# Side-chain swaps in a minibinder against an I9 family protease inhibitor

The surface covered by the binder combined strands and loops, with hydrophobic side chains lying alongside charged ones. It belonged to a protease inhibitor I9 family protein from a Chloroflexota bacterium, and the sequence used may represent one domain of that protein.

Target sequence: MEILDELRVRLEKNPSATVNLIVRTQDDPRNHAAHLESRGITIRHTYSLISGIAIQAAASDALALAREPWVISMEEDKVVHTL

Starting minibinder, 80 residues: SEFARFAARILEMAPPFSGVLARWVRRYANGEMSPEQLLDRMERFFERRLRRSRSPEEQEDYRLLLAMVRDRRERLAAQQ

Folding the sequences together gives this model.
Amino acid sequence: MEILDELRVRLEKNPSATVNLIVRTQDDPRNHAAHLESRGITIRHTYSLISGIAIQAAASDALALAREPWVISMEEDKVVHTL
Amino acid sequence: SEFARFAARILEMAPPFSGVLARWVRRYANGEMSPEQLLDRMERFFERRLRRSRSPEEQEDYRLLLAMVRDRRERLAAQQ
Repeated sequence: MEILDELRVRLEKNPSATVNLIVRTQDDPRNHAAHLESRGITIRHTYSLISGIAIQAAASDALALAREPWVISMEEDKVVHTL
Repeated sequence: SEFARFAARILEMAPPFSGVLARWVRRYANGEMSPEQLLDRMERFFERRLRRSRSPEEQEDYRLLLAMVRDRRERLAAQQ
């Protein structure tokens, strides 16, 4: 699982903060929607050409998600930030 | 390098375009293309795809890919 050190440190320092992330998946991201919802993670968009999901989650939930075998990478969603 | 990891990530994220992207990434790896030149080619490619797409779902994919390319360009500019 790949994540920038800057992002990881920020998530660790602020576990209750809400973050918008792009999660890259090993397989069809739709296979994981129920898992994400069961954790209280909001799915903002499921990509069609890219194996990825845009999510909104507490930082602690995002760090826990990083341990899942189907998660390849996590990065901050810059598209949402620019609004 | 961090830029090489970015280029590999784009290639892995966009399998439908892997033929053309792989050729550009190889040129960069061989020293035939600068990081800025690679970013310019990627941006033009994804902009054209976004402009021609009639699928709102695909458009969101292209917007994400463009945002990643533009963010990387900003990071490179800050290092200069």

The target's strands contributed Ile22, Arg24, His45 and Glu75 to the site. Its loops contributed Glu2, the stretch from Tyr47 to Ile50, and Asp77 to Val79. All structures and binding outcomes here were computational estimates, and none was measured. Each variant was built on the running best, initially the starting design, and compared with it.

## 1. E58K

The E58K swap in binder helix 4 left predicted binding about the same. It reversed a charge, but neither design could be placed reliably on the target, so there were no contacts to interpret.

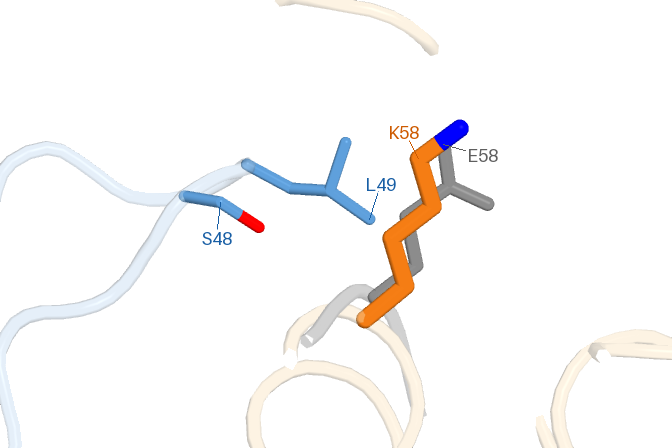
E58K near target Ser48 and Leu49, with the old side chain in gray, the new one in orange and target residues in blue. Here and below, any dashes link polar atoms that lie close in one sampled model; the text counts only contacts that most of the models share.

## 2. M13A

With M13A in helix 1, predicted binding was reduced. Shortening methionine to alanine may have removed useful hydrophobic surface, although the placement of both designs was too uncertain to show this. The binder kept Met13.

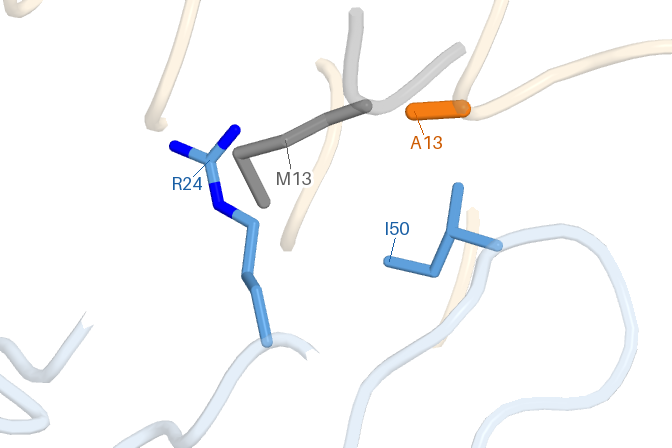
M13A with target Arg24 and Ile50.

## 3. E58P and L65I

Pairing E58P with L65I in helix 4 scored about level with the starting design, which remained the running best. Proline and isoleucine generally suit helices less well than the residues they replaced, but the complex was still too poorly defined to reveal what either did.

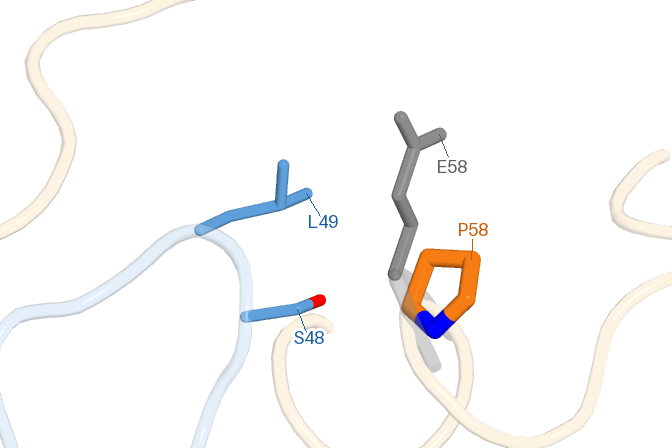
E58P beside target Ser48 and Leu49.

## 4. R9K

The helix 1 swap R9K gave a predicted gain. The previously unsettled binder now adopted a well-defined position, with its Lys9 forming a salt bridge to target Glu75. Both arginine and lysine are positive, so lysine's smaller charged tip may have fitted this spot better, though there were no dependable Arg9 contacts for comparison. This variant became the running best.

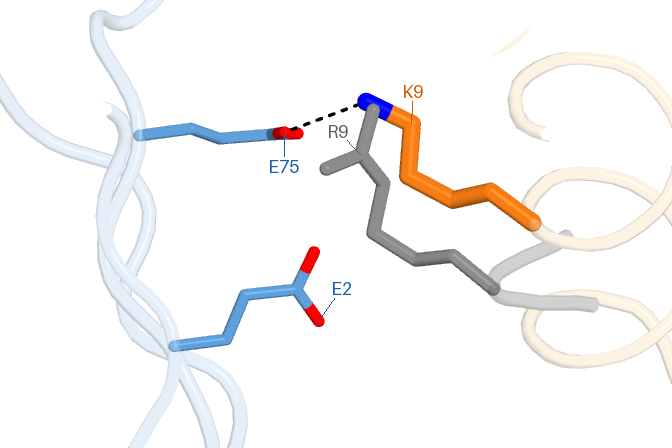
R9K with target Glu2 and Glu75.

## 5. E58D and D61E

Together, E58D and D61E caused a large predicted loss and were dropped. In the running best, binder Glu58 rested against target Leu49. Binder Asp61 nestled against the target's Tyr47 to Ile50 loop, hydrogen bonding to the backbone of Ser48, Leu49 and Ile50 and to the Ser48 side chain.

The variant no longer had a reliable placement. Both swaps preserved charge, which pointed to side-chain length. The longer Glu61 plausibly misfitted the loop, but its effect could not be separated from that of Asp58.

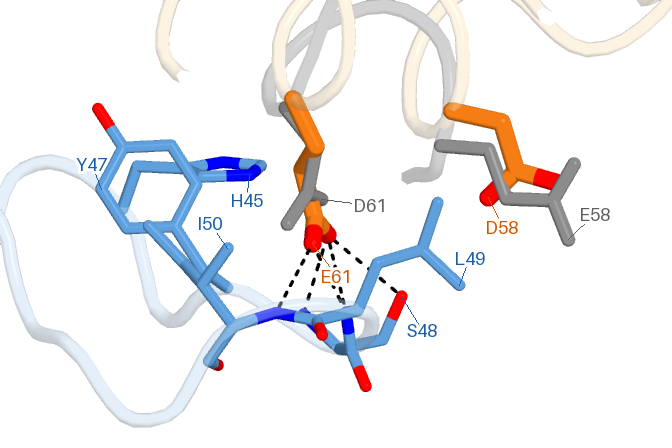
D61E and E58D with target His45 and Tyr47 to Ile50.

## 6. E58Y

The modelled interaction became much stronger with E58Y. Where glutamate had touched only target Leu49, the tyrosine lay against both Ser48 and Leu49. Elsewhere, binder Glu57 gained packing and a backbone hydrogen bond to target Ser48, and binder Leu64 reached target Val79. Binder Asp61 gave up its bond to the Ser48 side chain but retained those to the loop backbone.

The broad aromatic ring probably covered the loop better and helped seat helix 4. Tyr58 was carried forward with Lys9.

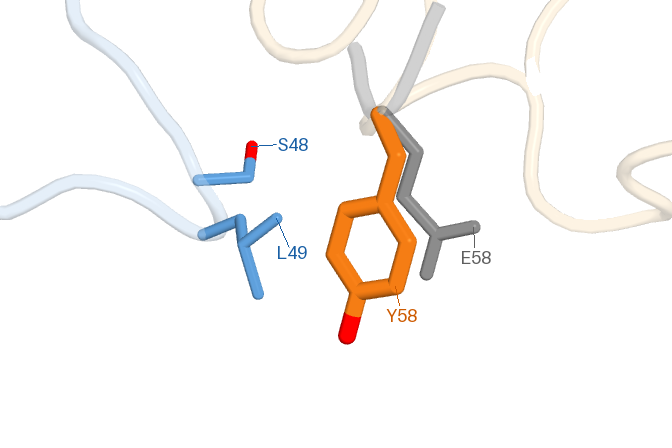
E58Y alongside target Ser48 and Leu49.

## 7. S18P

Predicted binding was essentially unchanged by S18P, in a binder loop. Neither serine nor proline made lasting contact with the target, which may explain why a stiffer residue mattered so little. The swap was not kept.

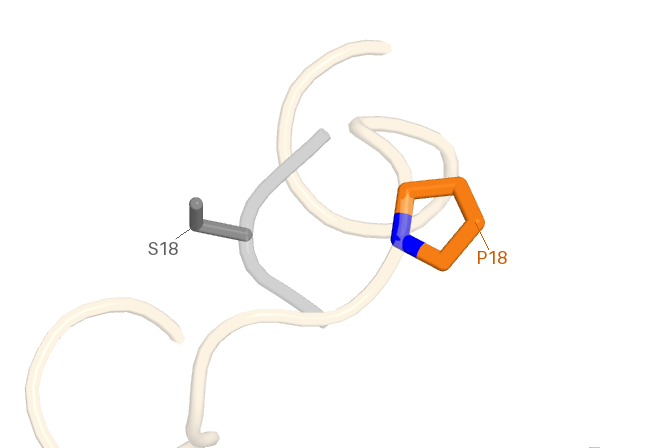
S18P with the old binder overlaid on the new pose and no target residue near enough to draw.

## 8. M13Y

The M13Y variant scored far below the running best. Binder Met13 had packed against target Arg24 and Ile50, and tyrosine kept both contacts while adding a hydrogen bond to target Glu75. On helix 4, however, binder Ala67 lost its packing against target Lys78, and binder Asp71 lost its salt bridge to the same lysine.

The rigid ring may have shifted the binder at a cost greater than the new bond repaid. Taken with M13A, this suggested a site suited to a flexible, medium-sized hydrophobic residue, and Met13 stayed.

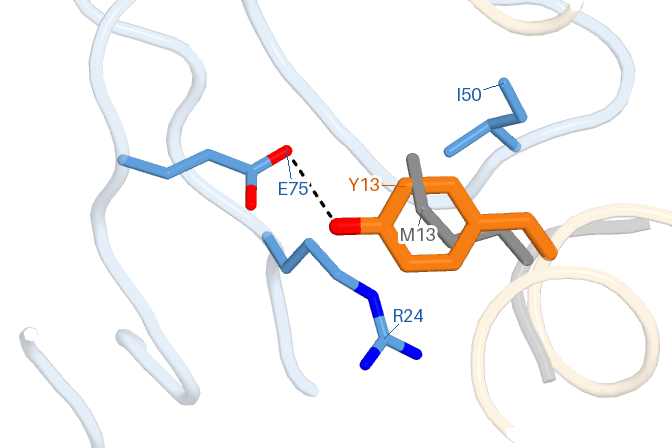
M13Y among target Arg24, Ile50 and Glu75.

## 9. V20P

Introducing V20P into helix 2 produced no clear predicted gain or loss. Proline can disturb a helix, but neither it nor the original valine engaged the target consistently. The running best stood.

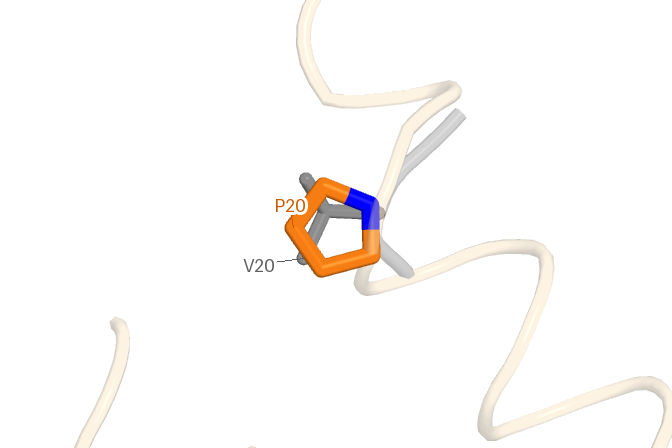
V20P, with no target residue within drawing distance.

## 10. E60A

The E60A swap in helix 4 reduced predicted binding and was discarded. Alanine still touched target His45 and Tyr47, as glutamate had, so the contact partners did not explain the loss. The longer, charged side chain may have offered more surface or better electrostatics.

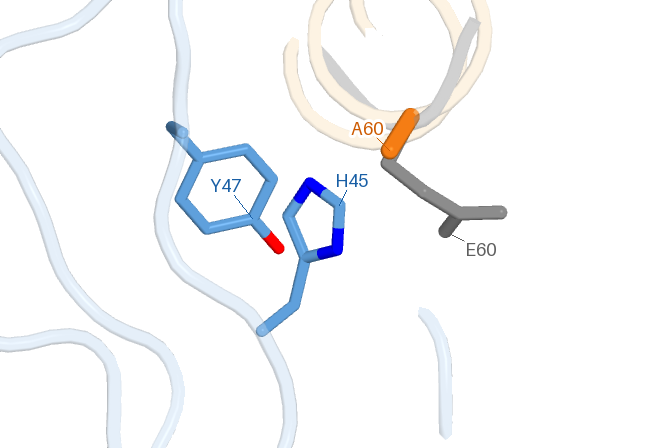
E60A next to target His45 and Tyr47.

## 11. E60N and D61W

Combining E60N and D61W made the modelled interaction much weaker, and neither swap was retained. Binder Glu60 had leaned on target His45 and Tyr47 while binder Asp61 held the target's loop backbone. Afterwards, the binder could not be positioned with confidence. Bulky tryptophan cannot reproduce a carboxylate's hydrogen bonds, making it a likely cause, though Asn60 may also have contributed.

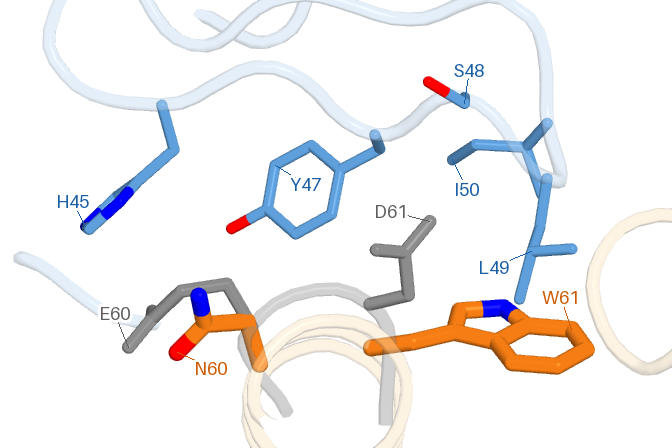
D61W and E60N with target His45 and Tyr47 to Ile50.

## 12. E57V

A large predicted loss followed E57V in helix 4. Glutamate had provided packing and a backbone hydrogen bond to target Ser48, whereas valine only grazed target His45 and Ser48. Binder Ala67 also lost contact with target Lys78. The short, branched side chain may have altered how the helix sat, affecting even a backbone bond. The binder kept Glu57.

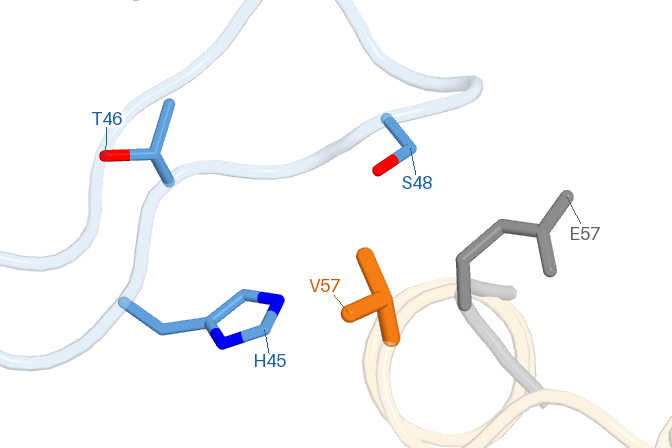
E57V with target His45, Thr46 and Ser48.

## 13. E12D and P15G

With E12D and P15G, both in helix 1, predicted binding improved. Binder Asp12 preserved the salt bridge that glutamate had made with target Arg24, and position 15 had no persistent target contact before or after.

The contacts therefore left the gain unexplained. A shorter acid might have paid less for being held in place, or removing proline might have relaxed the helix, but neither swap was tested alone. Both entered the running best.

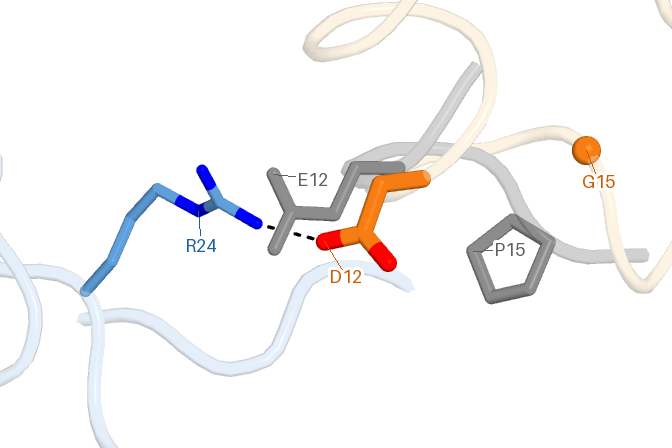
E12D and P15G, shown with target Arg24.

## 14. E74F

The E74F variant scored roughly level with the running best and was not adopted. Neither side chain at this helix 4 position held a stable contact, so the added ring apparently found nothing to cover. Binder Arg75 came close to the similarly positive target Lys78, with no evident net penalty.

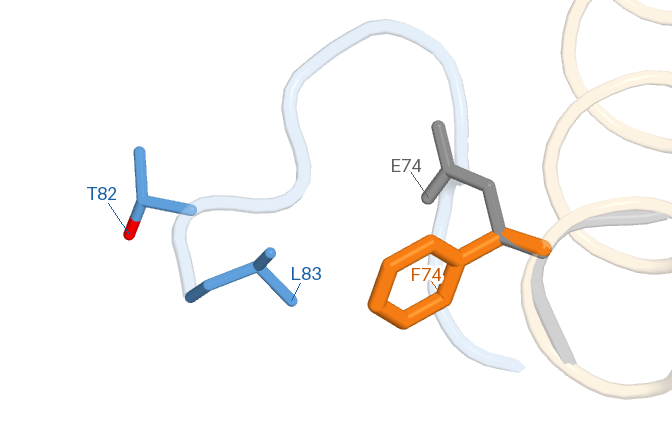
E74F with target Thr82 and Leu83.

## 15. D61Y

Predicted binding fell sharply with D61Y. Tyrosine still touched target Leu49 and Ile50, but aspartate's hydrogen bonds to the loop backbone vanished, along with its packing against target Tyr47 and Ser48. Binder Phe17 also lost target Leu49, and binder Glu57 lost its hold on target Ser48.

This single swap supported what the paired swaps involving glutamate and tryptophan had suggested: the loop seemed to need a compact hydrogen-bond acceptor. The binder retained Asp61.

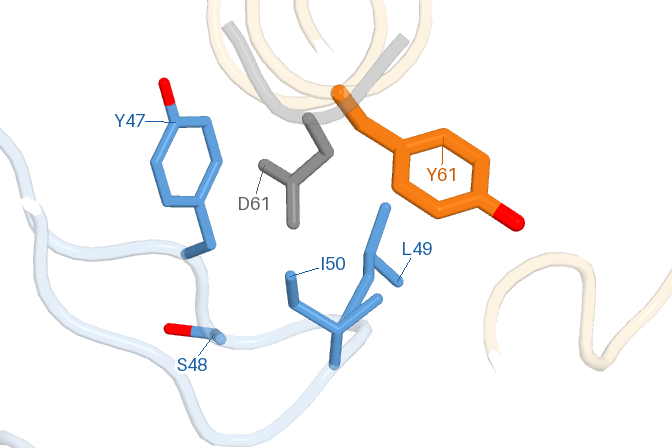
D61Y beside target Tyr47, Ser48, Leu49 and Ile50.

## 16. L64M

The helix 4 swap L64M brought a large predicted loss and was rejected. Methionine kept leucine's contacts with target Ile22, Tyr47 and Val79 and also reached target Ile50, but its unbranched chain may have filled this hydrophobic patch less snugly. Binder Arg75 approached target Lys78 again, although the neutral E74F result made that repulsion an unlikely sole cause.

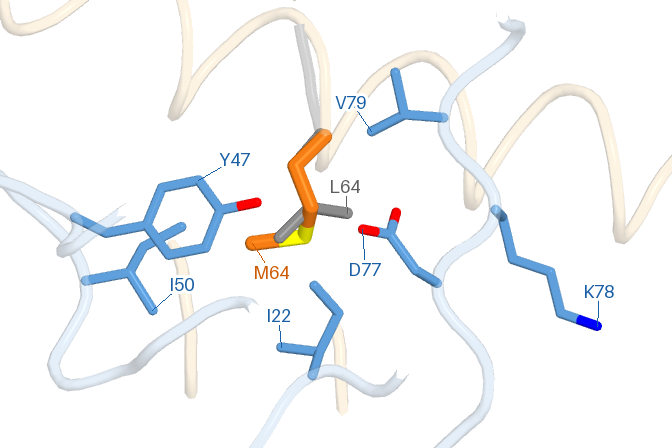
L64M among target residues including Ile22, Tyr47, Ile50 and Val79.

## 17. L64V

With L64V, the modelled interaction got weaker, so the binder kept Leu64. Valine touched target Ile22, Tyr47 and Val79 just as leucine had, but probably filled the space less fully. Together with the methionine result, this implied that shape mattered here as well as hydrophobicity.

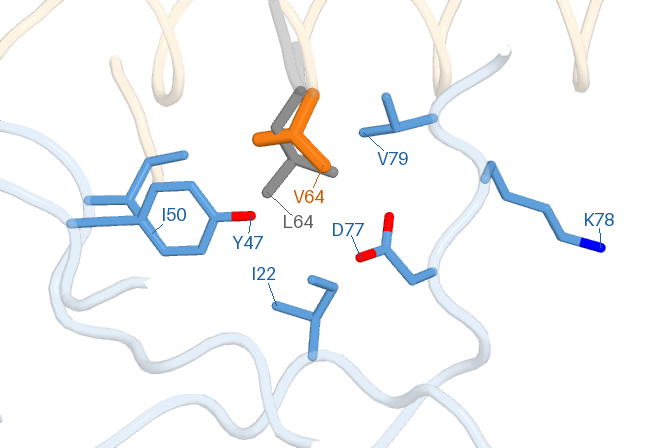
L64V among target residues including Ile22, Tyr47, Ile50 and Val79.

## The resulting design and the target's preferences

The best design overall carried R9K, E12D, P15G and E58Y. Its predicted binding was far above that of the start, and its interface was modelled with confidence.

Final sequence: SEFARFAAKILDMAGPFSGVLARWVRRYANGEMSPEQLLDRMERFFERRLRRSRSPEYQEDYRLLLAMVRDRRERLAAQQ

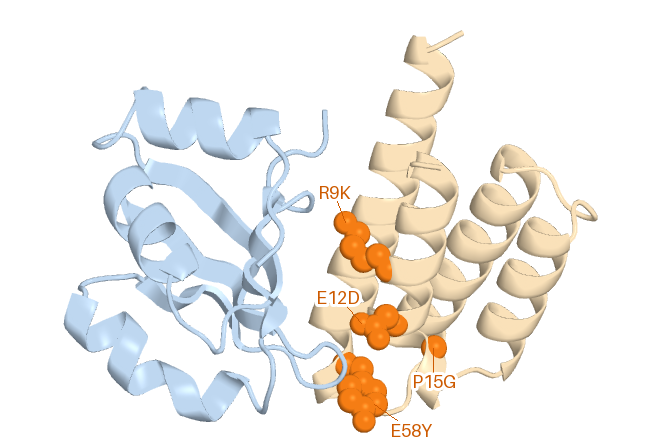
The whole final complex, with the target in pale blue, the binder in pale orange and side chains that differ from the start as orange spheres.

The predictions favored a binder that laid helix 4 against the target's Tyr47 to Ile50 loop. On that helix, they preferred a short acid, Asp61, to bond with the loop backbone, an aromatic Tyr58 over target Ser48 and Leu49, and Leu64 against target Ile22, Tyr47 and Val79. Glutamate scored above the smaller replacements tried at binder positions 57 and 60. Further along, binder Leu65 met target Ile50, while binder Ala67, Met68 and Asp71 gathered around target Lys78, though none of these was changed in isolation.

On helix 1, the predictions favored Lys9 opposite target Glu75 and a flexible, hydrophobic Met13 against target Arg24 and Ile50. An acid at binder position 12 paired with target Arg24. Binder Arg5 formed a salt bridge with target Glu2 and binder Phe17 touched target Leu49, but alternatives to these two went untested.

The predictions argued against enlarging binder Asp61, shortening Glu57 or Glu60, making Met13 tiny or aromatic, and treating methionine or valine as equivalent to Leu64. Single swaps away from the interface made little difference, and an extra contact was no assurance of a predicted gain. The favored side chains matched the local shape and charge while preserving the binder's hold on both the target's loop backbone and its Lys78.